A phenylalanine stands out on one strand of this target, an NlpC/P60 domain-containing protein from Alcaligenaceae. Its ring lies between a polar loop and a short helix bearing alanines and a leucine. A 66-residue minibinder faces this site with the first and third of its three helices.

Target sequence: MSIDFLLGRVYDRKTNNCLHFAADAWEHLTGDRRLHQVKEEDFAAGRLSTLFRGMRKLSGPSMFPSIALMETLHGDAHIAVCVRGRLLHINESGASFFPVEAQTALYRNMRFYA

Starting binder: DDDARRARRLLNKFFYAFADDGPDDAAAREALDFYREFATRGKARYSPELRAYMRILERYVLRHLR

A model of the two together, with the target as the first chain:
């Protein structure tokens, strides 16, 4: 399954931020559209219980698709999709698909749900 | 930062080849050329993001080519 079309996307705070991108990536990989329904205020506050109803917190990164929650170095909420041990996400520099352990220089407190 | 964006694209190409088709030496060589160029230019002016990407290049790309 190709993700090339996602890696070329351009960050936009209002229309293509980390939550919008993760929702598209999650839908692309799983067919599940529920992440599109998450309100940004709830995401920023960590109020994601409705989304994760029926999901479990994993012990770490996964080879199968999972949702990764984390914080930037400034403490802001950030979200990615984890697959093949890598994070698929976007920030102001662009989209990336790096190994999870490589991202710890920029993000902290990673938690994975599937 | 244009340099961080270039580093990100090169790393995406390198890691994407790993995910789908196995190692791609051409992508690794491009990333290595970038690393060598920036490692010799000066060390203190990297943005935090470029600095993180330079560490990733060193850890993964250099190791791959050995």

All structures and effects described here come from computation, and none from experiment. Each step makes one or more swaps in the incumbent, the best binder design so far.

## Step 1: R5→Y and F15→V

Next to the incumbent, the variant with R5→Y and F15→V is predicted to bind far worse. In the binder's helix 1, R5 rests against target S93, while F15 covers target F98 and P99 and hydrogen-bonds through its backbone to target R86. Valine probably cannot fill the ring's space, but the variant has no reliable pose, and either swap could be responsible.

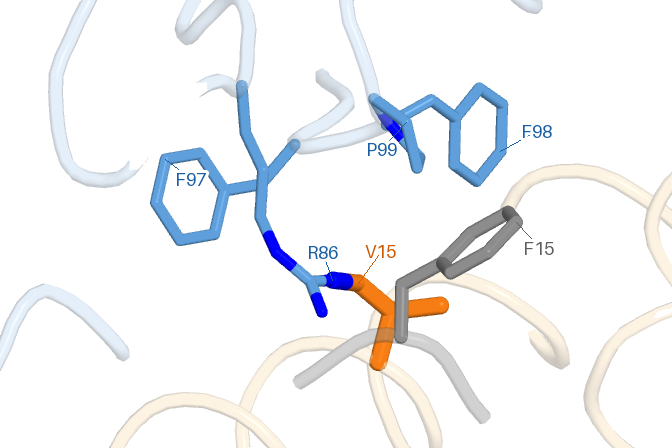
F15→V beside target R86, F97, F98 and P99, with the old side chain gray, the new one orange and target residues blue. Here and below, any dashes link polar atoms that lie close in one sampled model; the description keeps to bonds found in a majority of the models.

## Step 2: L11→R and E49→L

The modelled outcome of L11→R with E49→L is a large loss of binding, so the starting design stays. Binder L11 lies against target F98, and E49, in helix 3, hydrogen-bonds to target S93. No dependable complex emerges after the swaps. A charge in place of a nonpolar contact is a plausible cause, though this step cannot separate the two changes.

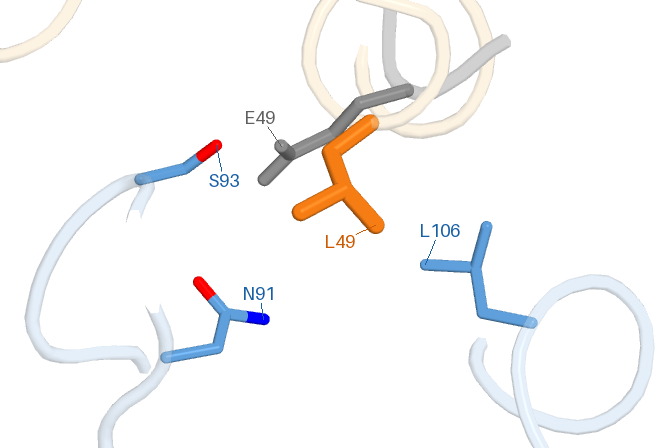
E49→L near target N91, S93 and L106.

## Step 3: Y60→F

With Y60→F, predicted binding comes out far stronger than for the incumbent, and the swap is kept. The tyrosine in helix 3 touches target P99 and A102 and hydrogen-bonds to target E101. Phenylalanine, lacking the hydroxyl, simply packs against E101 and A102. Elsewhere, binder N12, A52 and Y53 gain contacts with target F98, A105 and L106, respectively. In this design, giving up a hydrogen bond may let the wider interface settle more closely.

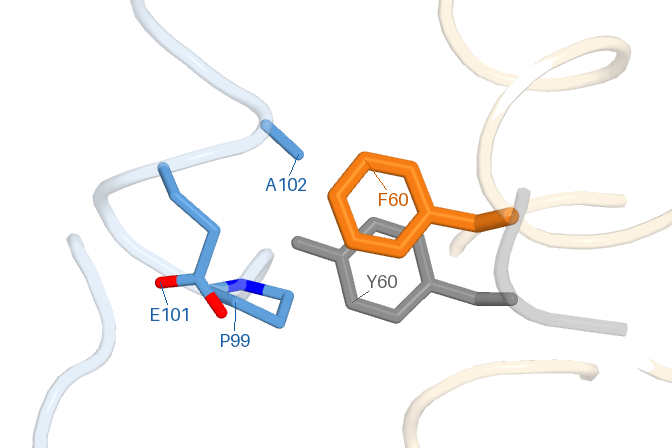
Y60→F beside target P99, E101 and A102.

## Step 4: Y53→H

Y53→H leaves the design a far weaker binder in the model and is dropped. From helix 3, Y53 spans target F98 and L106 and hydrogen-bonds to target S93. Histidine only grazes F98, and neighboring binder residues lose contacts with target N91 and A105. The smaller, more polar ring seems unable to bridge the loop and the nonpolar patch.

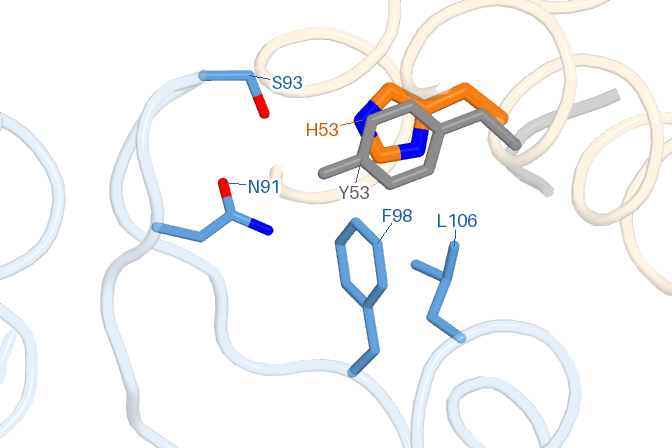
Y53→H among target N91, S93, F98 and L106.

## Step 5: R8→H, Y16→K and E49→K

Following R8→H, Y16→K and E49→K, predicted affinity stays about level with the incumbent's. Binder H8 keeps arginine's hydrogen bonds to the target backbone at S93 and A95 and adds one at G94. Binder K16 turns a hydrogen bond with target D4 into a salt bridge, while K49 trades hydrogen bonds to target N91 and S93 for packing on N91 and a salt bridge with target E92. Binder N12, however, loses its contacts with target F97 and F98. Gains and losses may cancel, and the trio is not adopted.

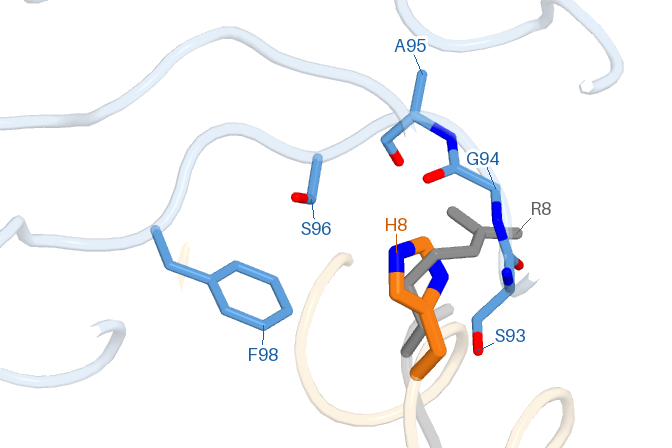
R8→H along target S93, G94, A95, S96 and F98.

## Step 6: N12→S and I56→W

N12→S with I56→W is expected to weaken binding greatly, and neither is kept. Binder N12 hydrogen-bonds to the target strand's backbone at A95 and F97, and binder I56 fits against target F98, A102 and A105. The variant cannot be placed with confidence. Serine may be too short to reach the strand, tryptophan too bulky for the patch, or both.

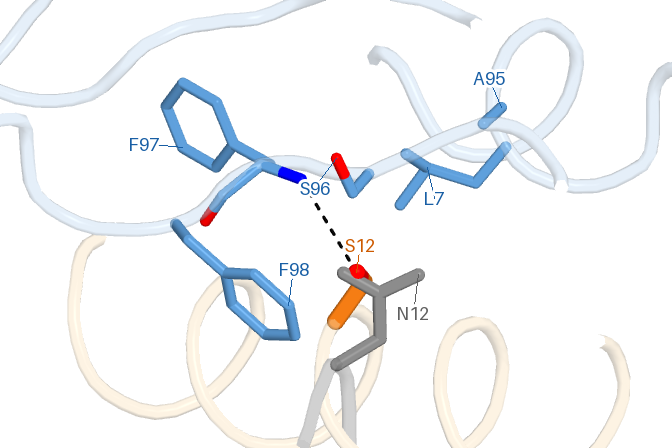
N12→S near target L7, A95, S96, F97 and F98.

## Step 7: L11→Y

Next to the incumbent, the L11→Y variant is predicted to bind far worse. Leucine packs against target F98, whereas with tyrosine the binder finds no convincing pose. Here a single swap is responsible, suggesting that the space beside F98 has little tolerance for a larger side chain with a polar tip. Leucine stays.

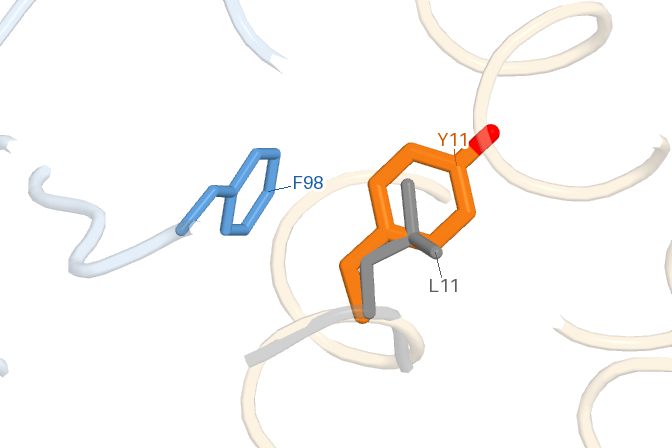
L11→Y beside target F98, with the variant laid onto the earlier design's pose.

## Step 8: F15→Y, A52→L and R59→E

The computed outcome of F15→Y, A52→L and R59→E is a large loss, and all are discarded. In the incumbent, F15 covers target F98 and P99, A52 meets target A105 and L106, and R59 hydrogen-bonds to the backbone of target E101. The variant's placement is too uncertain to read contacts from. Crowding at either nonpolar contact, or an acid near target E101, could each contribute.

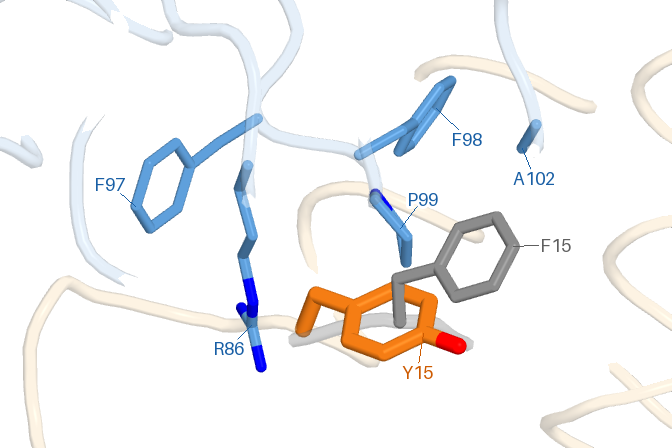
F15→Y near target R86, F97, F98, P99 and A102.

## Step 9: R59→Y

With R59→Y, modelled binding comes out weaker than for the incumbent. Arginine reaches from helix 3 to donate a hydrogen bond to the backbone of target E101, while tyrosine makes no lasting contact. A flexible, positive side chain may suit this acidic neighborhood better, and arginine is retained.

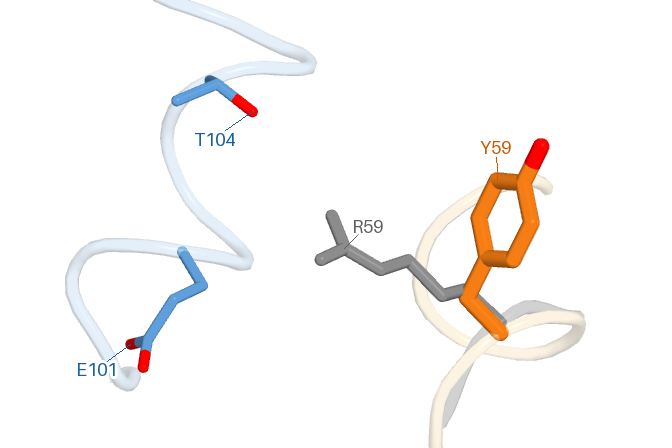
R59→Y near target E101 and T104.

## Step 10: A52→G and R63→P

A52→G with R63→P leaves the design about as good a binder by prediction, and the incumbent stands. Without alanine's methyl, G52 only brushes target A105 and L106. Binder position 63 has no stable contact either way. Binder Y53 gains packing on target S93, while binder E49 loses its bond to target N91 and sits near target L106 and the like-charged E92. The methyl appears dispensable.

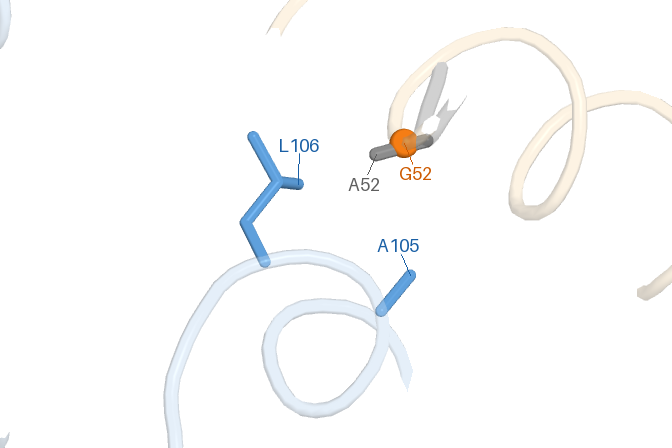
A52→G opposite target A105 and L106.

## Step 11: E49→L and A52→G

Following E49→L and A52→G, predicted affinity increases over the incumbent's, and both are carried forward. Binder L49 replaces hydrogen bonds to target N91 and S93 with packing on target N91 and E92. G52 again skims the target helix, and binder R8 and Y53 gain packing on target A95 and S93, respectively. Removing an acid near target E92 is a reasonable explanation, although leucine's effect is not isolated. The result also points toward L11→R as the trouble in step 2.

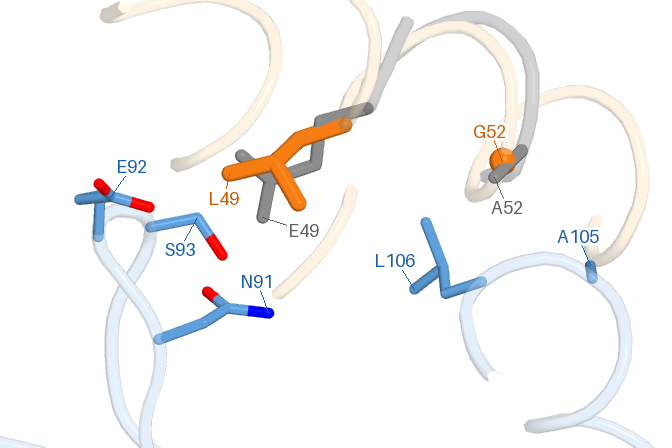
E49→L and A52→G near target N91, E92, S93, A105 and L106.

## Step 12: Y16→K, D24→V and K43→N

Y16→K, D24→V and K43→N together are expected to improve binding, and this variant becomes the incumbent. Binder Y16 by now makes only glancing contact with target D4 and R86, whereas lysine forms a salt bridge with D4. Binder positions 24, in helix 2, and 43, in a loop, hold no steady contact before or after. The charge pair is the likeliest contributor, though it brings no net gain alongside the other swaps of step 5.

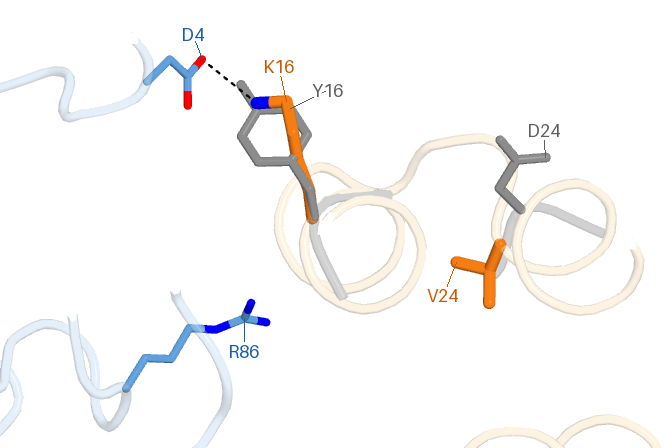
Y16→K and D24→V, with target D4 and R86.

## Step 13: E30→D and P48→E

Next to the incumbent, the variant with E30→D and P48→E is predicted to bind about equally well, and is set aside. Binder P48 lightly touches target H74 and L106, while glutamate packs against H74 and hydrogen-bonds to it. Binder position 30 stays out of contact. The new bond may only repay the cost of taking polar groups out of water.

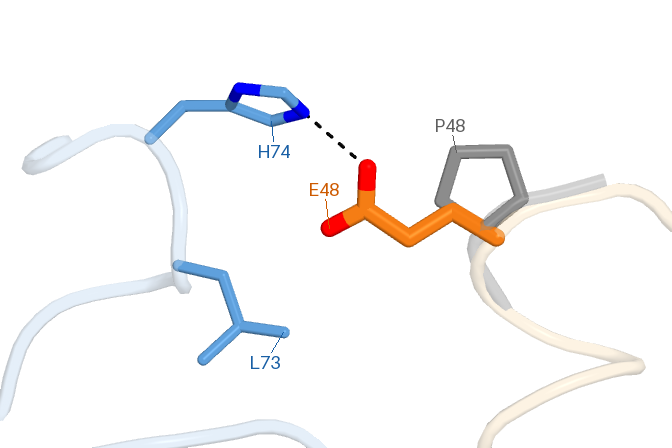
P48→E beside target L73 and H74.

## Step 14: F14→W

The predicted outcome of F14→W is a loss of binding, so phenylalanine stays. Neither ring at this helix 1 position consistently touches the target, and the contacts do not explain the result.

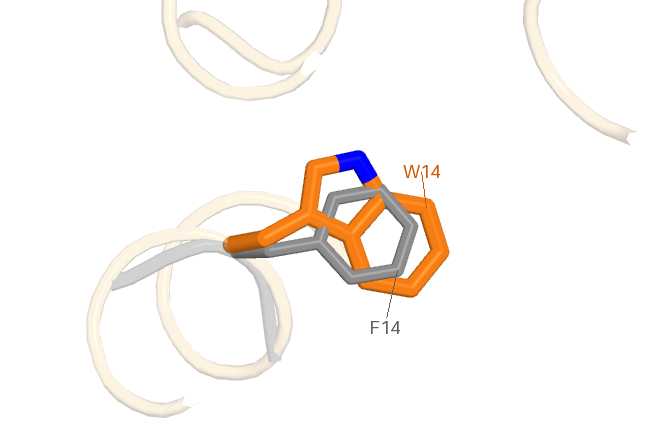
F14→W, with no target residue close enough to draw.

## Step 15: P23→A, F60→Y and H64→Y

With P23→A, F60→Y and H64→Y, computed binding comes out about equal to that of the incumbent, which remains. Binder F60 packs on target E101 and A102, whereas tyrosine packs on A102 and hydrogen-bonds to its backbone. Binder R59 loses its bond to target E101, and positions 23 and 64 make no regular contact. Compare step 3: phenylalanine's advantage seems to depend on the surrounding sequence.

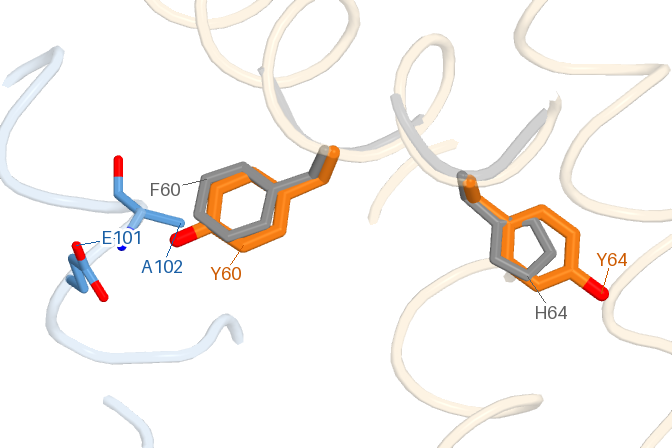
F60→Y and H64→Y, with target E101 and A102.

## Step 16: A19→E and L57→I

A19→E with L57→I leaves an about equally good binder in the model, and neither is adopted. In helix 1, A19 scarcely reaches target R86. Glutamate lies against it and forms a salt bridge with target R84, and binder F15 gains contact with target A102. Binder position 57 does not engage the target. Water may compete well for these charges, limiting the benefit.

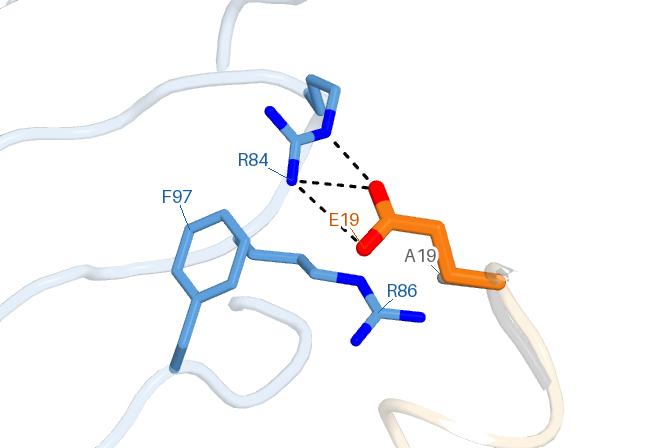
A19→E near target R84, R86 and F97.

## Step 17: T40→R, M54→L and F60→Y

Following T40→R, M54→L and F60→Y, predicted affinity is roughly maintained, and the incumbent holds. Binder positions 40 and 54 have no persistent target contact. Y60 keeps the packing on target A102 but not E101, and binder R59 again loses its backbone bond. That bond alone is therefore unlikely to explain step 9.

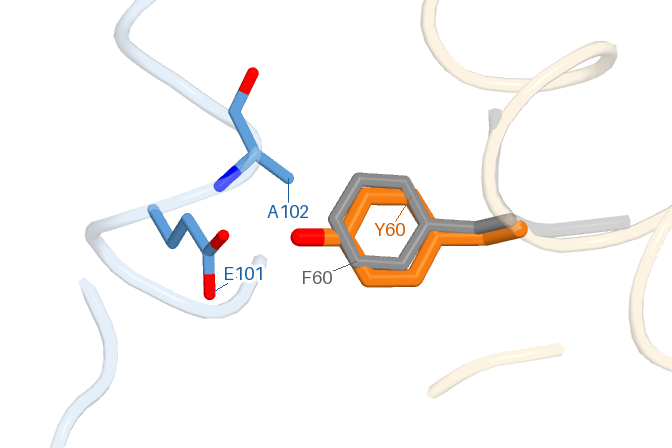
F60→Y beside target E101 and A102.

## Step 18: A19→E and R29→D

A19→E with R29→D is expected to leave binding much as it is, and the pair is not kept. Binder E19 again replaces a faint contact with packing on target R86 and a salt bridge to target R84, while position 29 in helix 2 stays uninvolved. As in step 16, an attractive charge pair yields no net gain.

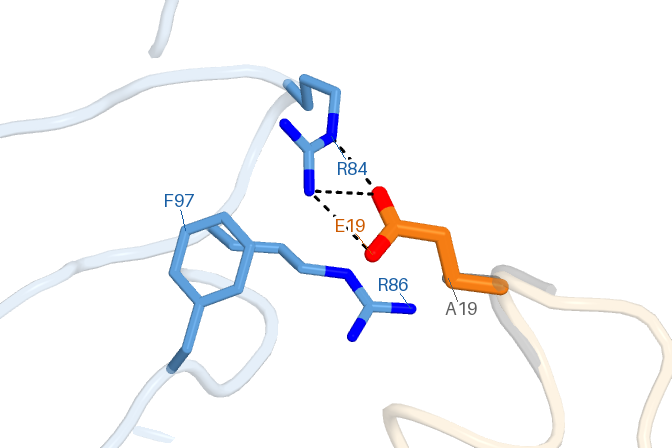
A19→E with target R84, R86 and F97.

## What the target wants

The best design overall comes from step 12 and is predicted to bind far better than the start, with a confidently modelled interface. It carries Y16→K, D24→V, K43→N, E49→L, A52→G and Y60→F.

Final binder: DDDARRARRLLNKFFKAFADDGPVDAAAREALDFYREFATRGNARYSPLLRGYMRILERFVLRHLR

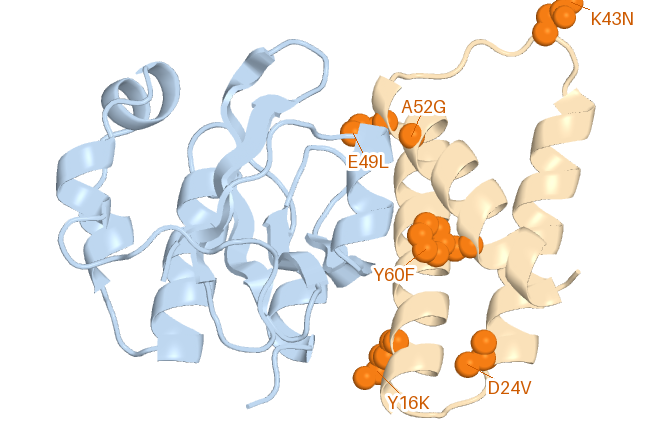
The whole final complex, with the target pale blue, the binder pale orange and side chains that differ from the start as orange spheres.

The predictions favor a closely fitted nonpolar cover for target F98, built from binder L11, F15, Y53 and I56, with the tyrosine also hydrogen-bonding to the target loop. Alongside it, binder positions 8 and 12 supply hydrogen bonds to the target backbone, with arginine or perhaps histidine at 8 and asparagine at 12.

Around that core, they favor lysine at 16 facing target D4, leucine at 49 beside target E92, a small residue at 52, and arginine at 59 near target E101. Phenylalanine is the safer ring at 60, although tyrosine is tolerated in later designs.

They argue against large polar or charged residues at 11, histidine at 53, tyrosine at 59 and tryptophan at 14. Resizing 12, 15 or 56 also looks risky, though that evidence comes from combined swaps. Extra polar contacts from binder positions 19 and 48 bring no predicted gain in the combinations tried, so preserving the fit around target F98 comes first.